The target is a Tudor domain-containing protein from the Onchocercidae, a family of filarial nematodes.

Target sequence: MAGTPPRRHFKSLFANYSASPGLSAALKIPGIFRHYDASHRQFTCTLMDDERLYDALQMQMNEIYSNENECNVALRVKRMGIYAAHVNDSWKRVRVDQIDYDTNQCSIETVDDGQLLKLSRYELFVLHPKLLTNQYKRTFGVRFVLPRKCGSIFSIIN

The site centres on a target strand running from Ala26 to Phe33. Around it lie a helical face bearing Phe10, Phe14 and Tyr17, a patch formed by Tyr36 and Phe43, and a stretch from Phe144 to Lys149. The binder is a 70-residue minibinder with a helix and three strands.

Starting binder: MYFFYFEDDDDDDDIEYSNDQFLGPVLIIIEKGKDDDGKPINIYYVEFDYRDKKTGKIKSKILKYIDQPS

The predicted pose of the binder on its target:
Amino acid sequence: MAGTPPRRHFKSLFANYSASPGLSAALKIPGIFRHYDASHRQFTCTLMDDERLYDALQMQMNEIYSNENECNVALRVKRMGIYAAHVNDSWKRVRVDQIDYDTNQCSIETVDDGQLLKLSRYELFVLHPKLLTNQYKRTFGVRFVLPRKCGSIFSIIN
Amino acid sequence: MYFFYFEDDDDDDDIEYSNDQFLGPVLIIIEKGKDDDGKPINIYYVEFDYRDKKTGKIKSKILKYIDQPS
């Protein structure tokens, strides 16, 4: 099993920024810290250029799912599927990374800010199509896995 | 190869960050470089500010990520 869901690799997010041939100048892209998950050593940020879309998405998520007619529990939760979920007092787009069929618990990631948590599959709601099309057909979280420095160099060398 | 902040390498390998240590600003830096064979590659750095648990002072960290040629 791949074990990990497909991810937005940060180099694919920056392909347009690094496609220019011929110049050696560093490209600097400002971002905003969103979340750090210590157990996965996962640092997630959003790009400053995406801030208006990120904020608009958050507003639309909370607006849509404040209407209980839009809160339809997803009937067929699939690994790597993207759903809506209420996370820490906000409605978020979430991707399902793993499903435990014995307990009905799902390991999920909030794809726009990088929170990693477990939810019951009954806490996953159908994502309104407009929240994953057009300007929202991508995720805004940019993920970095923090390396553990090479085994405490002293241990390896000595 | 080019690094911006070698002097910030006083951090231990096993620094355990918590979410509340991060201050918000992040900078992603992309440089063009070459691998050992002279083929062009992208070198990515992530720079962020955090509050050091030990001293309470604000520090910067820069992490380097090298695009692996396939």

Every structure and change in binding here comes from a computational model, not from observation. Each step edits the best design so far, called the reference. Target residues are labelled as such; all others are the binder's.

## Step 1: F22L+L27E+V46T

Loop residue Phe22 rests against target Phe33, Tyr36 and Phe43. On the strands, Leu27 meets target Lys28 and Val46 meets target Phe144. Would F22L+L27E+V46T change how the binder holds its target?

Prediction: Yes, it binds more weakly. Leu22 reaches only target Phe33, the other two keep their partners, and the binder shifts, breaking Tyr65's hydrogen bond to the target Val145 backbone. A smaller side chain and two more polar ones probably weaken the hydrophobic packing.

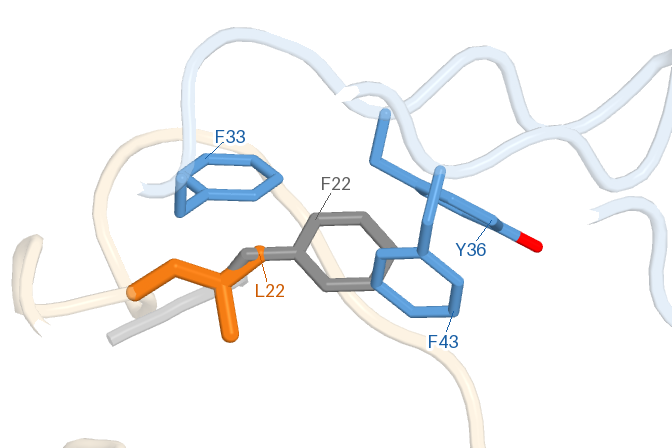
F22L beside target Phe33, Tyr36 and Phe43, with the old side chain gray, the new one orange and target residues blue. The close-ups each come from a single predicted structure, whose polar contacts are dashed; the discussion ignores those that don't recur across predictions.

## Step 2: D13E+G24F

Helix residue Asp13 grazes target Arg41 and Lys149, while loop residue Gly24 forms a backbone hydrogen bond with target Phe33. Would D13E+G24F be a move backward?

Prediction: Yes, binding worsens. Glu13 only brushes target Lys149. Phe24 finds target Ile32 and Met48 but gives up the backbone bond, and Tyr65 loses its hydrogen bond too. The bulky ring may push the chains out of alignment.

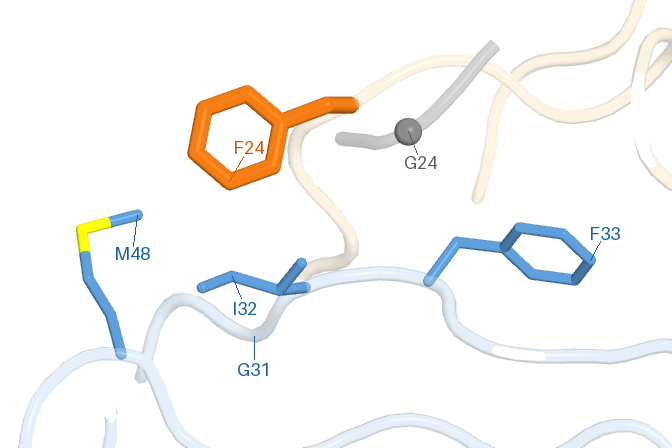
G24F near target Ile32, Phe33 and Met48.

## Step 3: D13A+N19Q+F22I

Asp13 is peripheral, and Phe22 sits among three target aromatics. Loop residue Asn19 contacts target Phe33 and His35 and hydrogen-bonds to the target Tyr36 backbone. Should D13A+N19Q+F22I go into affinity maturation?

Prediction: No, it seems to undermine binding. Ala13 meets target Lys149, Gln19 adds hydrogen bonds to target Arg34 and His35, and Ile22 keeps all three partners. These local gains may be outweighed by a shift that again breaks Tyr65's hydrogen bond.

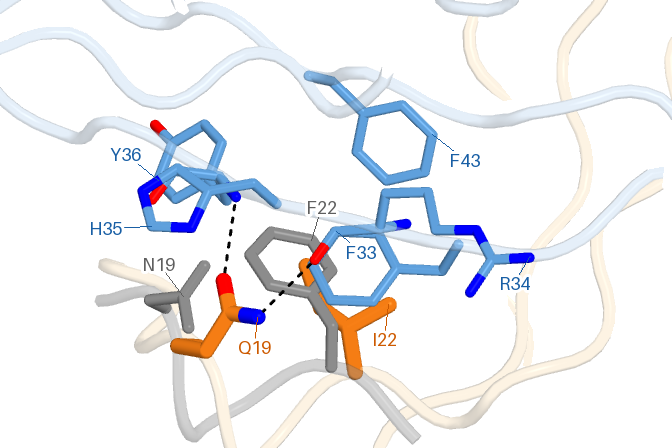
N19Q and F22I with target Phe33, Arg34, His35, Tyr36 and Phe43.

## Step 4: D11Y+E16D

Asp11, in the helix, brushes target Lys149; Glu16, in the following loop, brushes target Arg41 and Arg148. Suppose we could order D11Y+E16D: does it bind better or worse than the reference?

Prediction: Far worse, and the model cannot place the binder reliably. Acidic groups may help near this basic patch, but such faint contacts do not explain so large a drop.

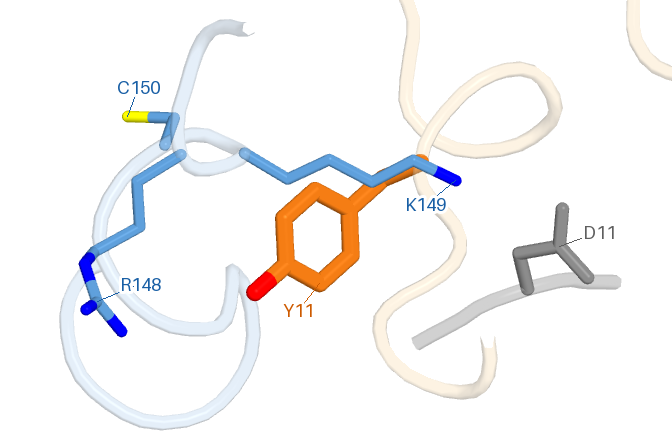
D11Y laid onto the reference pose, near target Arg148, Lys149 and Cys150.

## Step 5: F48Q+Y65F

Phe48, on the second strand, leans on target Phe43. Tyr65, on the third, touches target Phe10 and Phe144 and bonds to the target Val145 backbone. What should we expect from F48Q+Y65F?

Prediction: Probably much weaker binding, with no dependable binding geometry. Glutamine replaces a hydrophobic ring with a polar amide, and phenylalanine lacks tyrosine's hydroxyl. Either loss could matter.

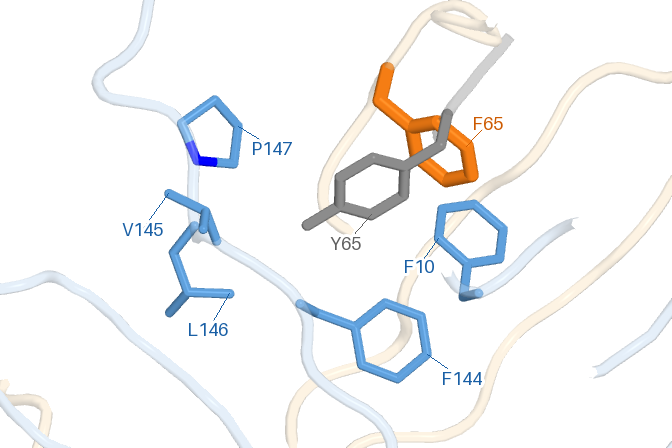
Y65F laid onto the reference pose, near target Phe10, Phe144 and Val145.

## Step 6: D13S+D14S+N42D

Asp13 grazes the basic patch, and its helix neighbour Asp14 forms a salt bridge with target Arg148. Asn42, on the second strand, has no steady partner. Would D13S+D14S+N42D bind any differently?

Prediction: No, essentially no differently, so the reference stays. Ser13 touches target Lys149, while Ser14 and Asp42 make no lasting contact. The salt bridge looks dispensable, as solvent-exposed ones often are.

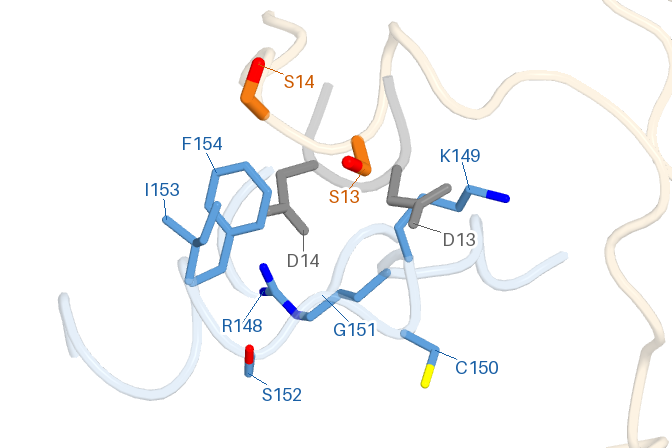
D13S and D14S beside the target loop from Arg148 to Phe154.

## Step 7: I28V+K32N+Y44M

On the first strand, Ile28 pairs its backbone with target Ile29 and touches target Phe144, while Lys32 is free. Tyr44, on the second, lies against target Phe10. Would I28V+K32N+Y44M set the binder back?

Prediction: Yes, binding worsens. Val28 adds target Phe14, Asn32 skims target Ala25, and Met44 spreads over target Phe10, Leu13, Phe14 and Phe144. Yet the binder moves and Tyr65's hydrogen bond goes, suggesting that broader contact need not mean a better fit.

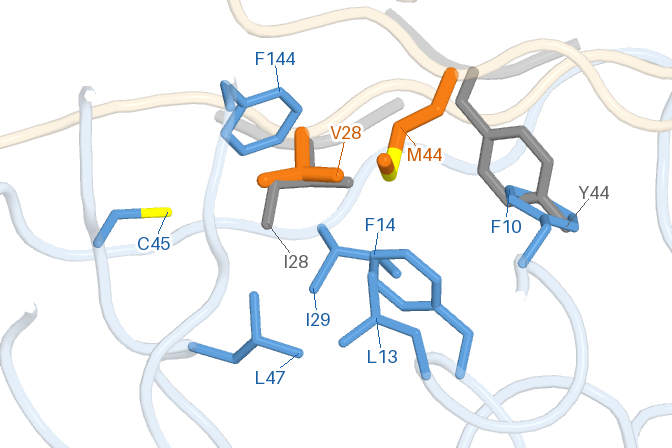
I28V and Y44M among target Phe10, Leu13, Phe14 and Phe144.

## Step 8: I29T+K32P

Ile29, on the first strand, only skims target Ala26, Leu27 and Lys28, and Lys32 has no steady contact. Does I29T+K32P belong in affinity maturation?

Prediction: It is optional; binding seems unaffected, and the reference stays. Thr29 skims the same residues, and Pro32 meets target Leu23 as the pose shifts. Threonine, branched like isoleucine, plausibly suits this lightly engaged strand position.

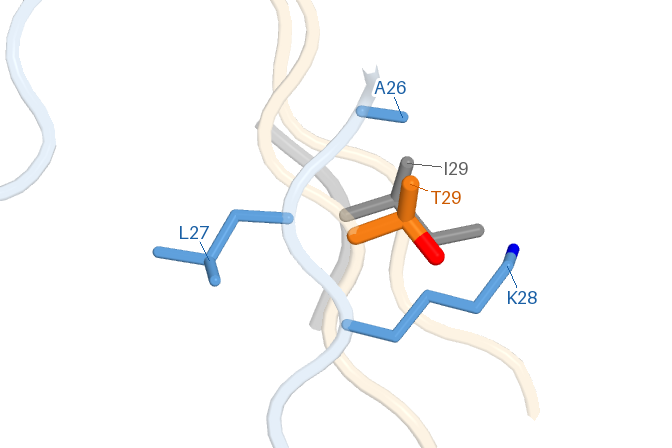
I29T opposite target Ala26, Leu27 and Lys28.

## Step 9: I29L+Y65F+D67A

Ile29 skims the target strand, Tyr65 bonds to target Val145 beside target Phe10 and Phe144, and Asp67, in the tail, has no partner. If we order I29L+Y65F+D67A, do we get better or worse binding?

Prediction: Much worse. The binder resettles with Leu29 against target Phe14, Tyr17 and Lys28, and Ala67 free. Phe65 touches target Phe144 and Leu146 without the hydrogen bond. Both Y65F variants fare badly, which implicates the hydroxyl without isolating it.

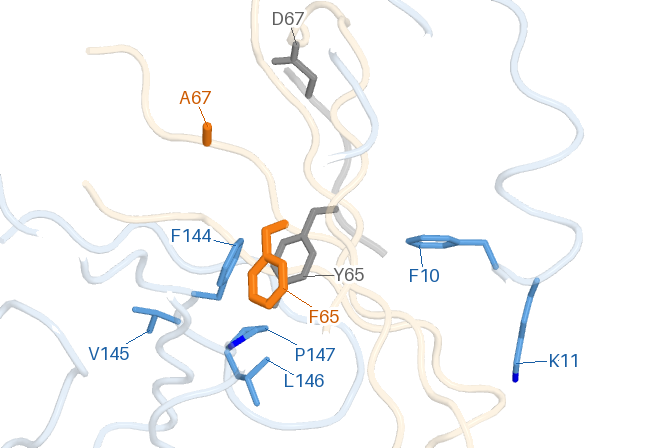
Y65F and D67A near target Phe10, Lys11, Phe144 and Val145.

## Step 10: D14S+I29F

Asp14 pairs with target Arg148, and Ile29 lightly touches the target strand. What, if anything, would D14S+I29F do to binding?

Prediction: Probably weaken it. Ser14 grazes target Lys149. Phe29 presses on target Lys28, while Ile30 loses its packing against target Leu27 and Glu31 leaves target Ala26. Since D14S was tolerated in step 6, the large ring is the likelier cause.

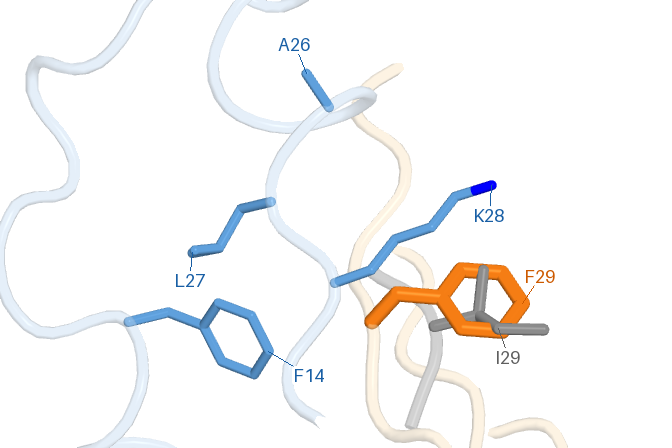
I29F near target Phe14, Ala26, Leu27 and Lys28.

## Step 11: F22I+L27A+L63V

Phe22 occupies the aromatic patch, Leu27 lies along target Lys28, and Leu63, on the third strand, touches target Leu146. Would F22I+L27A+L63V bind differently from the reference?

Prediction: Yes, far more weakly, with no trustworthy placement on the target. Three hydrophobic side chains shrink together, possibly removing too much packing, but their shares cannot be separated.

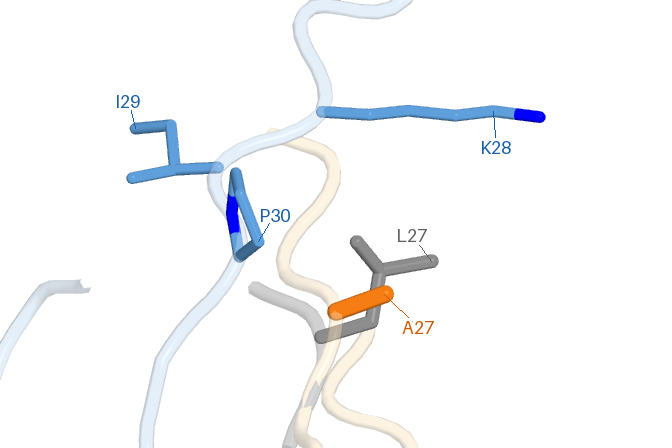
L27A laid onto the reference pose, beside target Lys28, Ile29 and Pro30.

## Step 12: M1E+Y5E+L63V

Met1, at the amino terminus, and Tyr5, in the helix, have no steady target contact. Leu63 touches target Leu146. Would M1E+Y5E+L63V be a move backward?

Prediction: No, a move forward, and this becomes the reference. Glu1 stays free, Glu5 brushes target Phe154, and Val63 rests on target Pro147. The binder shifts, bringing Ile30 and Lys32 against target Tyr17. That new seating may explain the gain, though no single edit can claim it; L63V also appeared in step 11.

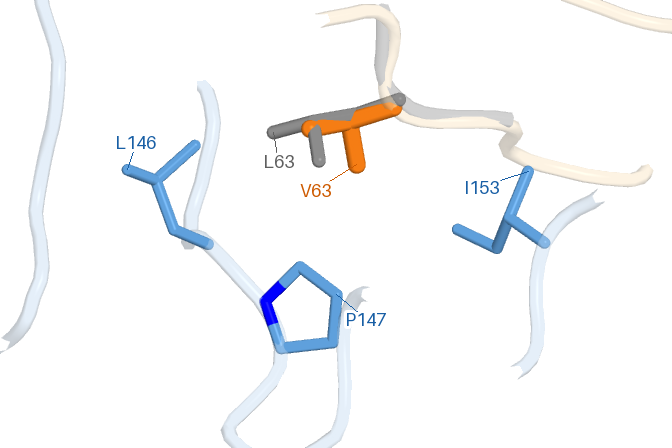
L63V with target Leu146, Pro147 and Ile153.

## Step 13: N19E+Y44F

In the new reference, Asn19 bonds to the target Tyr36 backbone and Tyr44 touches target Phe10. Should N19E+Y44F enter affinity maturation?

Prediction: No, it seems to undermine binding severely. Glu19 keeps the bond and adds one to target His35, but Phe44 merely grazes target Phe144. Ile30 and Lys32 both leave target Tyr17, so losing the new seating is a plausible cause.

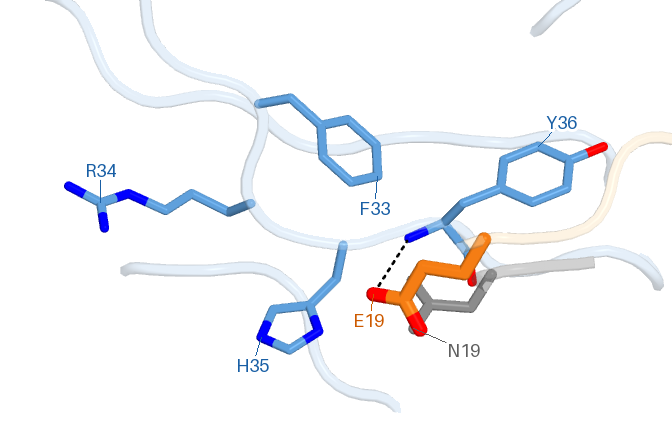
N19E beside target Phe33, Arg34, His35 and Tyr36.

## Step 14: N19A+N42I

Asn19 holds the target Tyr36 backbone, and Asn42 now lightly touches target Phe14, Tyr17 and Ser18. Would an order for N19A+N42I bring better or worse binding?

Prediction: Far worse. Ala19 hardly reaches target Tyr36, Ile42 finds no partner, and Ile30 slips off target Tyr17 and Leu27. Neither new side chain can hydrogen-bond, which may loosen both ends of the interface.

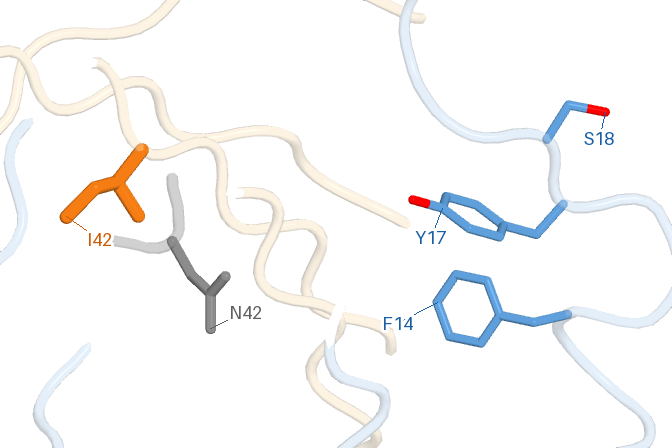
N42I near target Phe14, Tyr17 and Ser18.

## Step 15: G24P+G33S

Gly24 shares a backbone hydrogen bond with target Phe33, while Gly33, on the first strand, has no partner. What would you expect of G24P+G33S?

Prediction: Probably stronger binding, and this becomes the reference. Pro24 keeps the backbone bond that Phe24 lost, Ser33 stays free, and Tyr65 gains target Ser155. Replacing two flexible glycines may preorganize the binder, though either edit could be responsible.

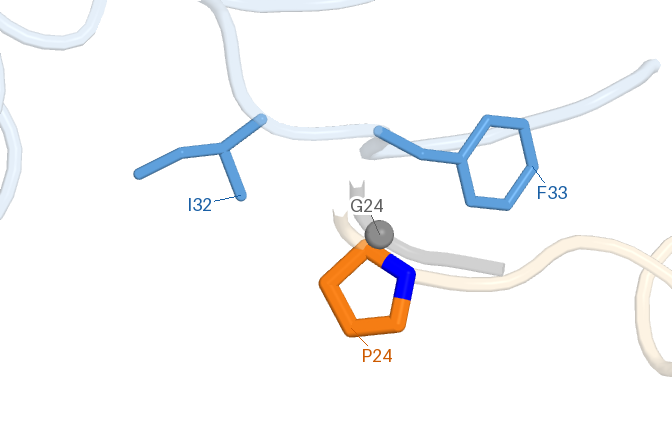
G24P beside target Ile32 and Phe33.

## Step 16: P40K+F48Q

On the second strand, Pro40 sits against target Ser18, and Phe48 now touches target Phe43 and Leu146. Would P40K+F48Q change the binder's hold?

Prediction: Yes, it is far weaker, and no reliable complex emerges. This repeats the result of the earlier F48Q variant, suggesting that the position needs its hydrophobic ring, although losing the rigid proline could contribute.

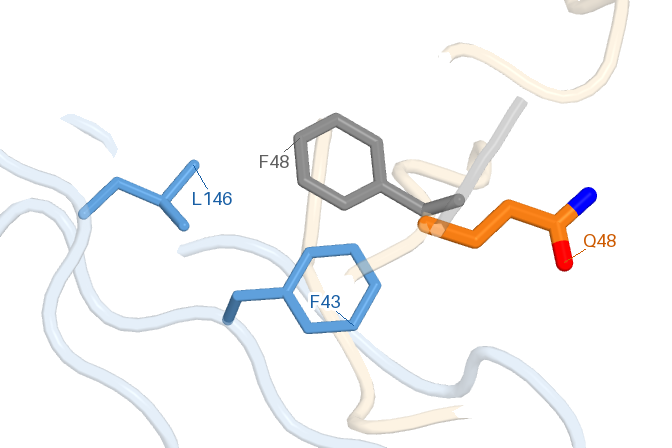
F48Q laid onto the reference pose, near target Phe43 and Leu146.

## Step 17: F6Y+D67Q

Helix residue Phe6 has no steady partner, while Asp67 now forms a salt bridge with target Lys11. Would F6Y+D67Q lose ground?

Prediction: No, it is more like standing still, and the reference stays. Tyr6 reaches target Pro147, Lys149 and Cys150, while Gln67 loses the bridge and Ile30 leaves target Tyr17. Gains and losses may cancel.

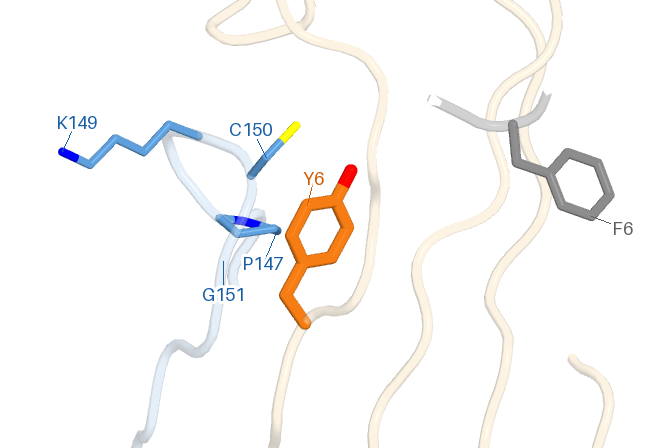
F6Y near target Pro147, Lys149 and Cys150, with the old binder laid onto the new pose.

## Step 18: F4A+F6Y+I15T

Phe4 and Phe6, in the helix, and Ile15, in the following loop, all lack steady target contacts. Should we take F4A+F6Y+I15T into affinity maturation?

Prediction: No, it seems to damage binding badly, leaving the placement uncertain. Interface contacts offer no explanation. Since F6Y was tolerated in step 17, Phe4 or Ile15 may support the binder's own fold.

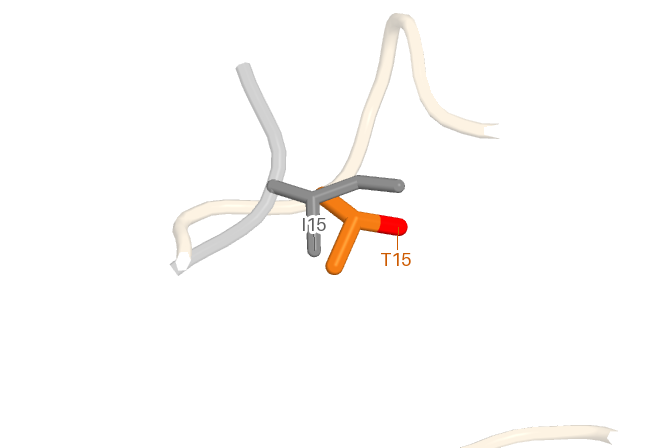
I15T laid onto the reference pose, with no target residue close enough to draw.

## Step 19: N19D+L27V+K32R

Asn19 bonds to target Tyr36, and Leu27 touches target Lys28. Lys32 now lies against target Tyr17 and Ser18 and bonds to the backbones of target Ser20 and Ala25. Is N19D+L27V+K32R a better or worse binder to order?

Prediction: Much worse, with no credible docking position. Each edit looks conservative, but aspartate loses the amide's hydrogen-bond donor, valine has less reach, and arginine is bulkier. Any of these could spoil the fit.

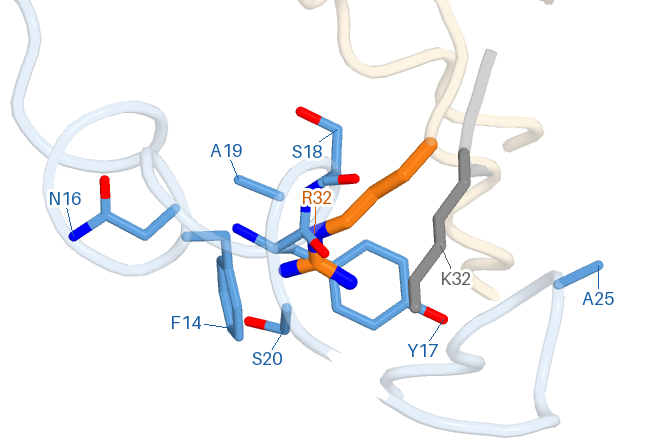
K32R laid onto the reference pose, near target Tyr17, Ser18, Ser20 and Ala25.

## What the target wants

The best design comes from step 15 and carries M1E+Y5E+G24P+G33S+L63V. It is predicted to bind far better than the start, with a confidently modelled interface.

Final binder: EYFFEFEDDDDDDDIEYSNDQFLPPVLIIIEKSKDDDGKPINIYYVEFDYRDKKTGKIKSKIVKYIDQPS

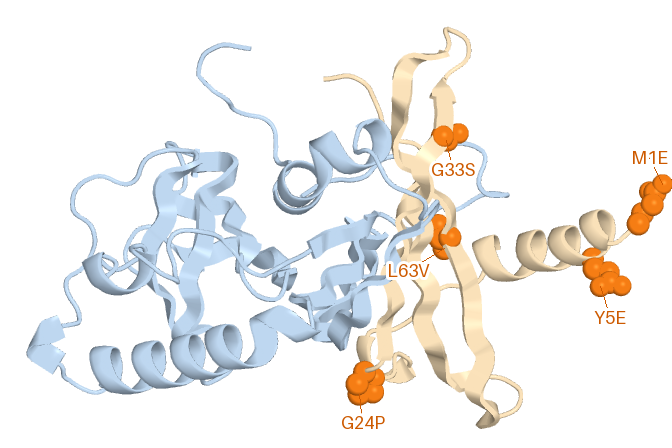
The final complex, with the target pale blue, the binder pale orange and side chains that differ from the start as orange spheres.

The predictions favor a binder that pairs its backbone with the target's edge strand through Pro24, Val26, Ile28, Ile30 and Lys32, with branched hydrophobic side chains at 26, 28 and 30. They favor aromatics at 22 and 48 against target Phe43, tyrosine at 44 against target Phe10, and compact valines at 46 and 63 against target Phe144 and Pro147. Leu27 lies along target Lys28.

The favored polar anchors are Tyr65 bonding to target Val145, Asn19 to target Tyr36, and Lys32 and Asn42 around target Ser18. Every variant that replaces Asn19 or loses Tyr65's bond is predicted to bind worse, while the salt bridges at 14 and 67 appear optional.

The predictions argue against bulky rings at 24 and 29, polar replacements for hydrophobic contacts, and trimming Phe4 and Ile15 merely because they miss the target. Since every step combines edits, these preferences remain inferences.